Designing a minibinder for a multidrug transporter

The target was a multidrug transporter from Eubacteriales.

Target sequence: MNGQRFTKKDWTLFRNKISGWQEAYMDGLNKEYIELLSEDGNPSDKFWRLEKRIKEDRKKTGVQIRMSRSNLIYNIISLVNEGAIRFDDLEEFSDELKETVSAFVKK

Starting minibinder: HKSLEQQAAEALLEFFRLLVVIGGDDEGGEEDARENAADMLAFFLTLSEAEQREFIAALRRIIRGRKAQ

This is the structural model for those sequences.
Amino acid sequence: MNGQRFTKKDWTLFRNKISGWQEAYMDGLNKEYIELLSEDGNPSDKFWRLEKRIKEDRKKTGVQIRMSRSNLIYNIISLVNEGAIRFDDLEEFSDELKETVSAFVKK
Amino acid sequence: HKSLEQQAAEALLEFFRLLVVIGGDDEGGEEDARENAADMLAFFLTLSEAEQREFIAALRRIIRGRKAQ
Repeated sequence: MNGQRFTKKDWTLFRNKISGWQEAYMDGLNKEYIELLSEDGNPSDKFWRLEKRIKEDRKKTGVQIRMSRSNLIYNIISLVNEGAIRFDDLEEFSDELKETVSAFVKK
Repeated sequence: HKSLEQQAAEALLEFFRLLVVIGGDDEGGEEDARENAADMLAFFLTLSEAEQREFIAALRRIIRGRKAQ
């Protein structure tokens, strides 16, 4: 019964925070892409390495997300494990959510 | 004699299916449950054997706790 309620409050928090988290994550990716392109080496090698990186990164939750209540826990676990957010970014979330997420994140 | 991978795959699918039931408002929930379980299994396979055993134990405890509600 109470587990149902964590989704409503935590869901609202998530919806309010997710766009900022994704923007910050993609800002970091863009800086990595700039570094990749600035390296010494063949322009064609850098072009295809960049294409491969973007193809991989577009699959990450910090870049592309399925928004639903049933995916809330998965999305948060994925964001932490991808480094898009830190566990401490969950401070405002319910204790139940934080406990569940903590079981599945890299230690 | 199920492998750690098989144990994790079964428990992950059970967990994400449970979240679909609890969420109650999700179209395509079965497809999402399967996709989420597969993605988490891929993460699981990056873990050491000791971490894999802890993952399965924690996952089973969480499933039991939510079913008791």

All structures and outcomes described here were computed rather than measured.

In the D26Y/D32Q variant, predicted binding was about as strong as in the starting design. On the binder's second helix, Asp32 had formed a salt bridge with target Arg66 and a hydrogen bond with target Asn71. Neutral Gln32 touched both and hydrogen-bonded to the arginine, suggesting that the charge was dispensable. Binder loop position 26 had no steady contact before or after. The starting design stayed on as the parent, the best design so far and the base for further mutations.

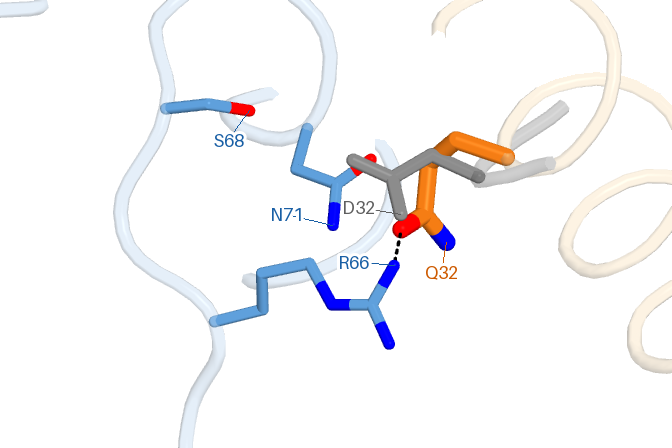
D32Q beside target Arg66, Ser68 and Asn71, with the old side chain in gray, the new one in orange and target residues in blue. Throughout, dashed lines are the polar contacts of just the one model drawn; a bond that most other predictions lack is treated as absent in the text.

When L19T/F55H was made, the binder was predicted to bind far worse. Leu19 on its first helix had rested against target Ile73, and Phe55 on its third against target Phe104. The variant could not be placed reliably on the target. Making both side chains more polar probably disrupted this hydrophobic packing, though their effects could not be separated.

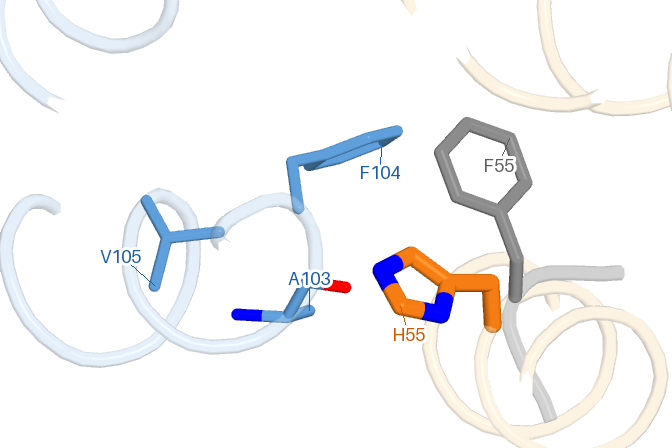
F55H near target Ala103, Phe104 and Val105.

With D39E applied, modelled binding was maintained. Like Asp39 before it, Glu39 on the binder's second helix lay against target Tyr74 and hydrogen-bonded to it. The extra methylene group apparently fitted without adding anything useful, so the parent was retained.

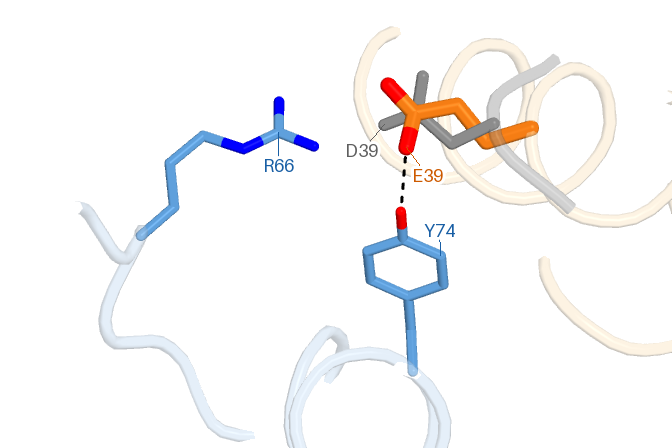
D39E with target Arg66 and Tyr74.

For the F15D/D25T variant, the predicted strength of binding shrank drastically. Phe15 on the binder's first helix had nestled against target Ile73 and Phe104, while loop residue Asp25 only grazed target Arg69. No dependable bound structure emerged. The likelier culprit was F15D, since burying a carboxylate among hydrophobic side chains is costly.

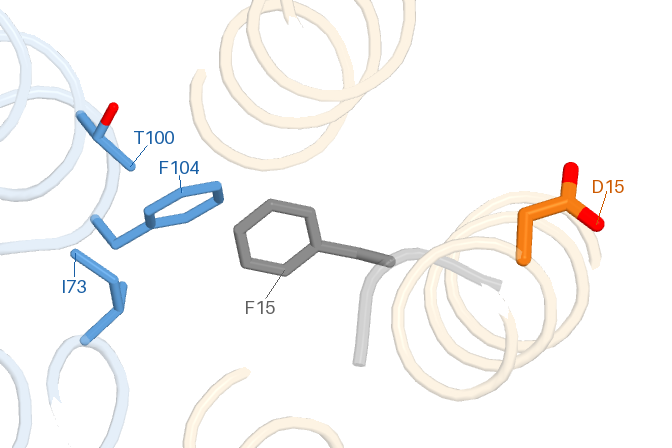
F15D laid onto the parent's pose, with target Ile73, Thr100 and Phe104.

Once D39Y/F55M was made, the computed interaction was preserved at about the parent's level. Binder Tyr39 gave up the hydrogen bond to target Tyr74 for one to Glu82, and lay against target Tyr74 and Ser78. Binder Met55 still touched target Phe104, suggesting that a nonaromatic hydrophobic side chain could serve there. Neither mutation was kept.

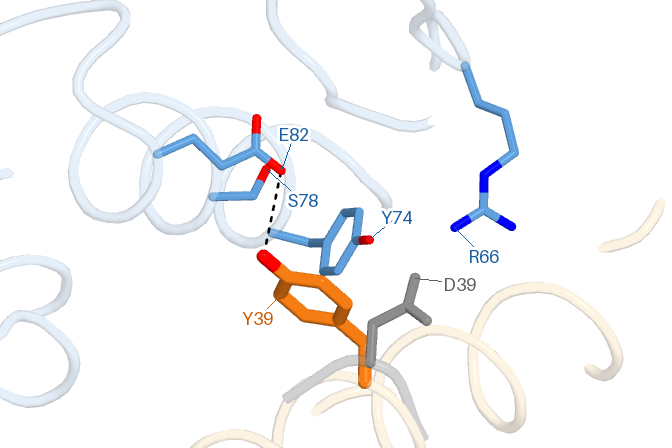
D39Y among target Arg66, Tyr74, Ser78 and Glu82.

The I22L/D25Q variant's predicted binding paralleled the parent's. On the binder's first helix, Leu22 met target Arg5 where Ile22 had met Gln4. In the loop, Gln25 leaned on target Ser70 and hydrogen-bonded to it, replacing a faint contact with Arg69. That bond may have done little more than replace one to water, and the parent stood.

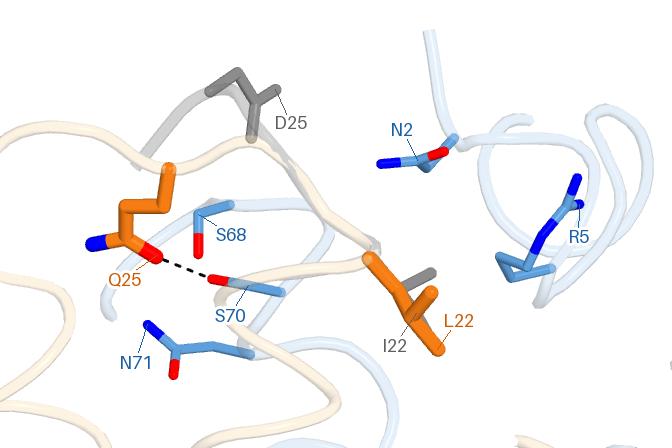
I22L/D25Q with target Asn2, Arg5, Ser68, Ser70 and Asn71, the old binder laid onto the new pose.

In the D32M/R66L variant, predicted binding was stronger than in the parent. Binder Met32 exchanged the aspartate's salt bridge and hydrogen bond for packing against target Arg66, Ser70 and Asn71. The binder's own Arg66, on the third helix, had touched target Phe6 and paired with target Glu96, whereas Leu66 made no consistent contact. Flexible methionine may have fitted the surface well enough to outweigh these losses, but neither mutation was tested alone. This design became the parent.

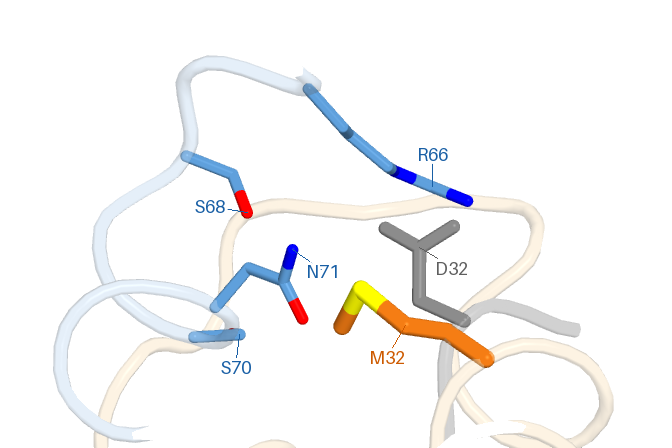
D32M beside target Arg66, Ser68, Ser70 and Asn71.

When I22L/D25Y was made, the binder was expected to bind worse. In the new parent, binder Asp25 hydrogen-bonded to target Ser70, but Tyr25 found no lasting partner. Binder Leu22 merely brushed target Gln4, where Ile22 had been out of steady contact. Losing the loop's hydrogen bond was a plausible cause, and the pair was dropped.

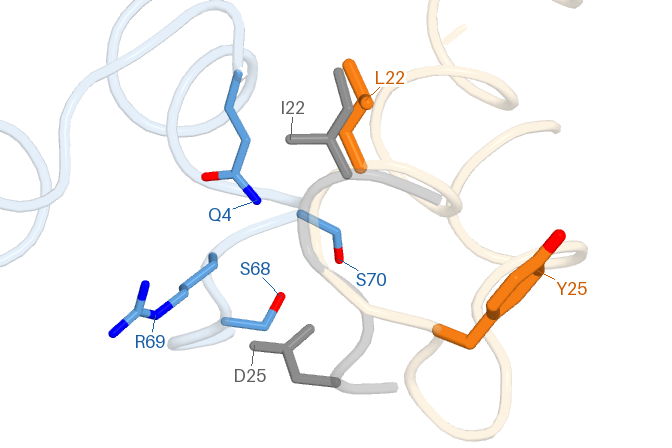
I22L/D25Y with target Gln4, Ser68, Arg69 and Ser70.

With D26G/M32Q applied, modelled binding was reduced. Gly26 removed a salt bridge that the parent's Asp26 now made with target Arg66. Binder Gln32 hydrogen-bonded to that arginine and still touched target Asn71, but lacked methionine's contact with Ser70. Either loss could have mattered, as could a floppier loop, and the parent was unchanged.

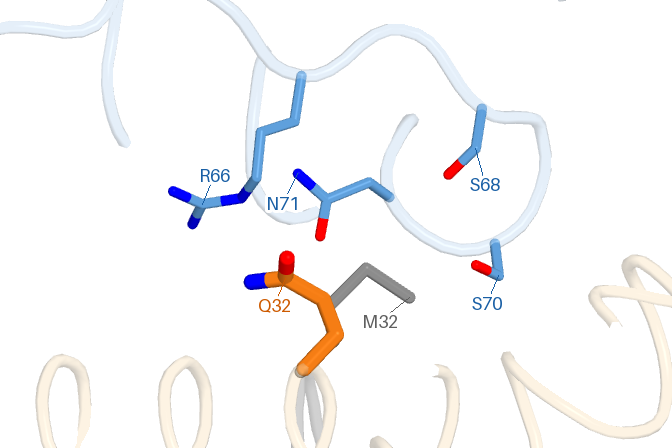
M32Q near target Arg66, Ser68, Ser70 and Asn71.

For the L19R/V20L variant, computed binding strength fell steeply. Binder Leu19 had sat against target Ile73, while neighboring Val20 only skimmed target Ser70. The variant had no trustworthy placement on the target. A long, charged arginine was probably a poor partner for isoleucine, although the added bulk at position 20 may have contributed.

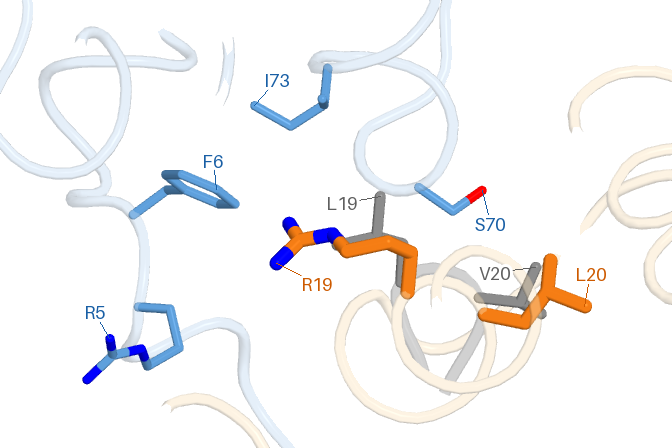
L19R/V20L with target Arg5, Phe6, Ser70 and Ile73.

Once L19I was made, the predicted interaction was severely undermined. Binder Ile19 touched target Ser70 instead of Ile73, and binder Met32 lost its own contact with that serine. New contacts from binder Glu35 to target Arg66 and from binder Phe43 to target Asn81 did not compensate. Isoleucine is about as large and hydrophobic as leucine but branches closer to the backbone, so this position appeared to depend on shape.

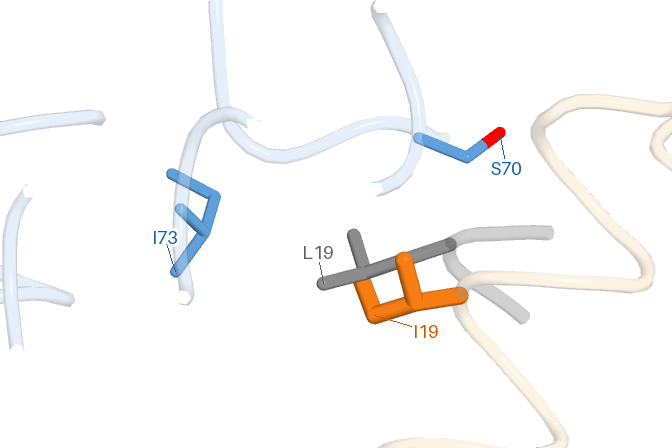
L19I beside target Ser70 and Ile73.

The L19R/D25H variant underperformed the parent in modelled binding by a wide margin. It replaced the binder leucine that met target Ile73 and the aspartate that hydrogen-bonded to target Ser70. With the complex too uncertain to interpret, the best clue was that both designs containing Arg19 had fared alike, which pointed toward that residue.

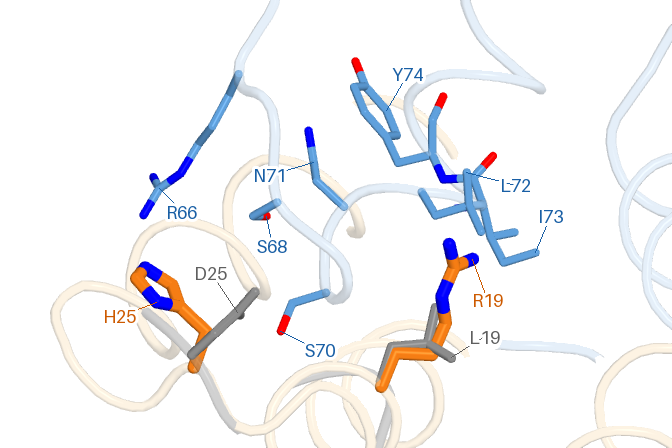
L19R/D25H laid onto the parent's pose, with target residues including Arg66, Ser70, Asn71, Ile73 and Tyr74.

In the L19H/Q69L variant, predicted binding was far weaker than in the parent. Binder His19 traded packing against target Ile73 for a backbone hydrogen bond with Ser70, while Leu69, at the binder's tail, lost a glancing contact with target Gln4. Binder Met40, Ile62 and Leu66 picked up contacts with target Tyr74, Arg5 and Gln4, respectively, but these were seemingly no substitute for the fit of Leu19.

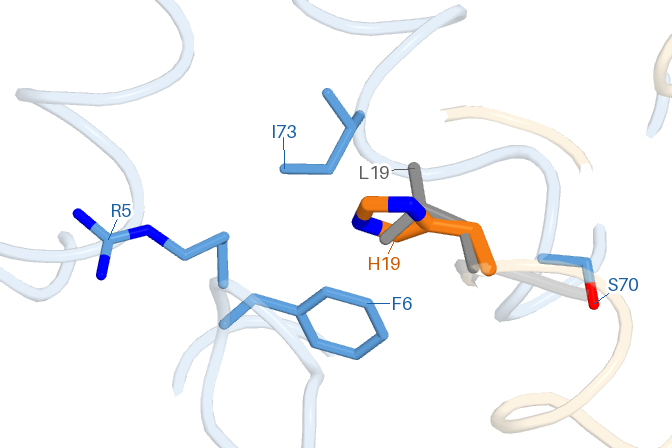
L19H among target Arg5, Phe6, Ser70 and Ile73.

When M40L/A58R was made, the binder was predicted to bind better. On its second helix, Leu40 kept methionine's contacts with target Ile77 and Phe104. On its third, Ala58 had scarcely reached target Ala103. Arg58 lay against that residue and hydrogen-bonded to target Ser102 and the backbone of Glu99, despite the like charge of target Lys107 nearby. Arginine's reach offered a plausible explanation, though the less flexible leucine may also have helped. Both mutations were carried forward.

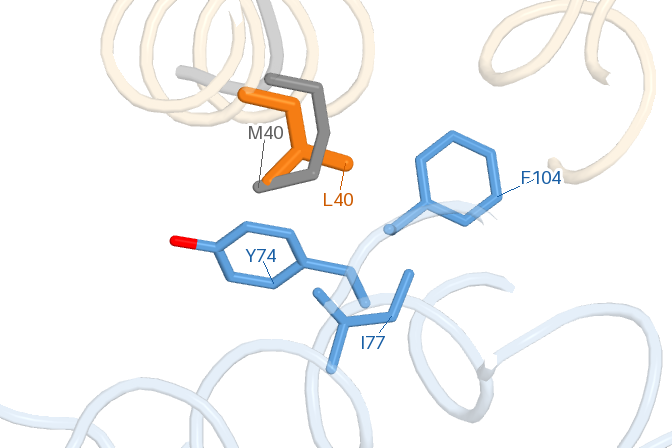
M40L with target Tyr74, Ile77 and Phe104.

With L59F applied, expected binding was greatly reduced. On the binder's third helix, Phe59 touched target Phe104 just as Leu59 had. However, binder Phe15 lost its contact with that ring, while binder Leu40 gained one with target Tyr74. The larger side chain may have crowded the hydrophobic cluster and displaced a more valuable contact, so Leu59 stayed.

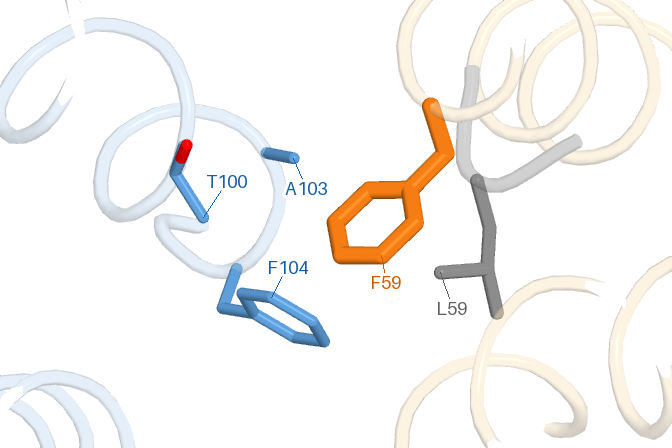
L59F near target Thr100, Ala103 and Phe104.

For the L19F/R58A variant, modelled binding strength dropped sharply. Binder Phe19 touched target Phe6 and Ile73, as Leu19 did in this parent, so its contacts alone explained nothing. Returning to Ala58 removed the hydrogen bonds to target Glu99 and Ser102 and most of the contact with Ala103. This fitted a useful role for Arg58, though an awkwardly large ring at position 19 could not be excluded.

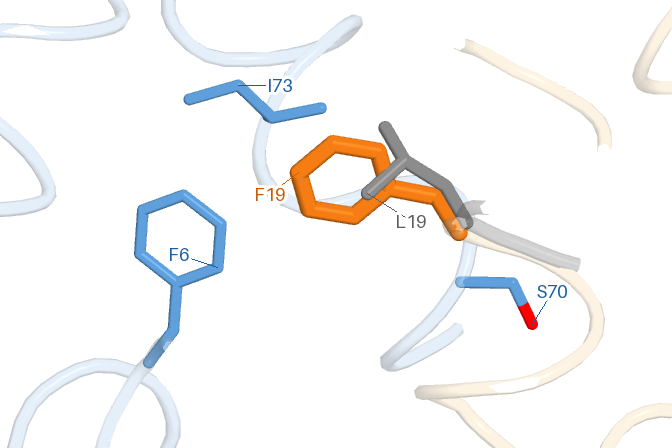
L19F beside target Phe6, Ser70 and Ile73.

Once F15Y/R58L was made, the computed interaction was badly undermined. Binder Tyr15 held on to target Phe104 but lost Ile73 and Thr100, and binder Leu58 touched target Ala103 without arginine's hydrogen bonds. Binder Leu19 also came away from target Phe6 and Ile73, and binder Met32 from target Ser70, while contacts appeared with target Gly3, Gln4 and Asn81. The added hydroxyl may have shifted the interface, but either mutation could have driven the decline.

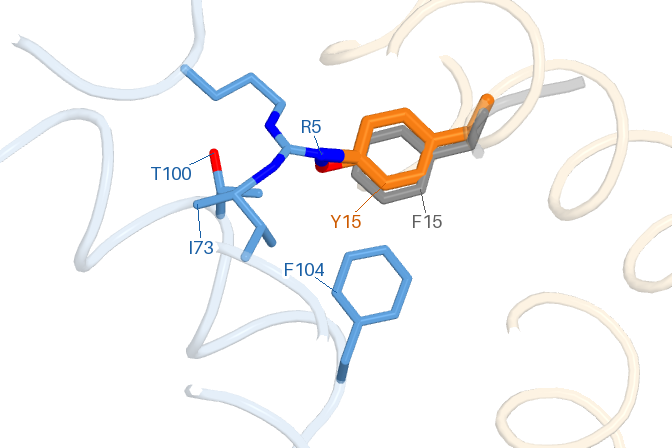
F15Y among target Arg5, Ile73, Thr100 and Phe104.

The F43W variant outperformed the parent in predicted binding. On the binder's second helix, Trp43 kept phenylalanine's contacts with target Phe104 and Lys106 but not Val105. Binder Leu40 now reached target Tyr74 and binder Phe55 reached target Ala103, while binder Leu59 left target Phe104. The broader indole ring may have helped the surrounding side chains settle against the target. The mutation was kept.

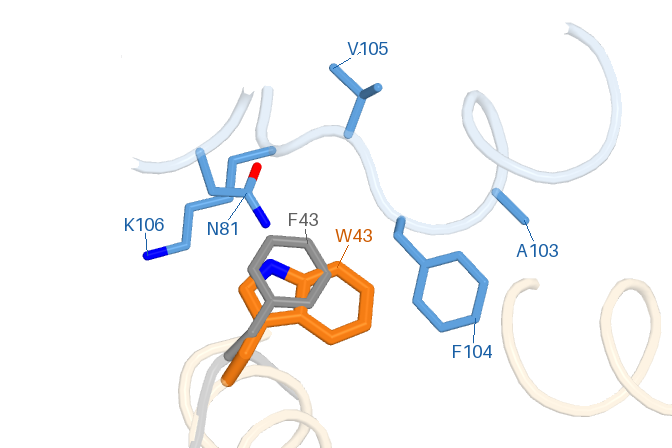
F43W with target Asn81, Ala103, Phe104, Val105 and Lys106.

The best design overall combined D32M/M40L/F43W/A58R/R66L. Its interface was modelled with confidence, and its predicted binding was far better than the starting design's.

Final minibinder: HKSLEQQAAEALLEFFRLLVVIGGDDEGGEEMARENAADLLAWFLTLSEAEQREFIARLRRIIRGLKAQ

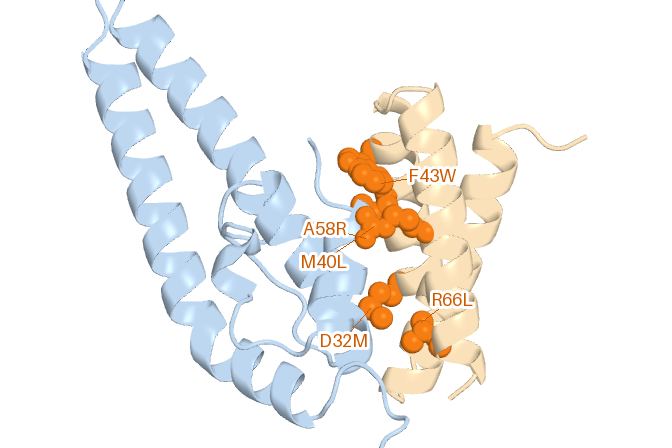
The whole final complex, with the target pale blue, the binder pale orange and side chains that differ from the start as orange spheres.

Above all, the predictions favored a close hydrophobic fit around target Ile73, Ile77 and Phe104. The binder supplied it with phenylalanine at 15, leucine at 19 and 40, tryptophan at 43 and a hydrophobic residue at 55. Single mutations gave the firmest evidence: tryptophan beat phenylalanine at 43, while leucine was far better than isoleucine at 19 or phenylalanine at 59.

Around that patch, the favored binder had Met32 lying along target Arg66, Ser70 and Asn71, and Arg58 reaching target Ser102, although each arrived with a second mutation. Binder Asp25, Asn36 and Asp39 hydrogen-bonded to target Ser70, Asn71 and Tyr74, respectively, and position 39 also accepted glutamate or tyrosine. The predictions argued against polar or charged groups at binder positions 15 and 19, reshaping Leu19, adding bulk at 59, and giving up the polar contacts at 25, 26 or 58.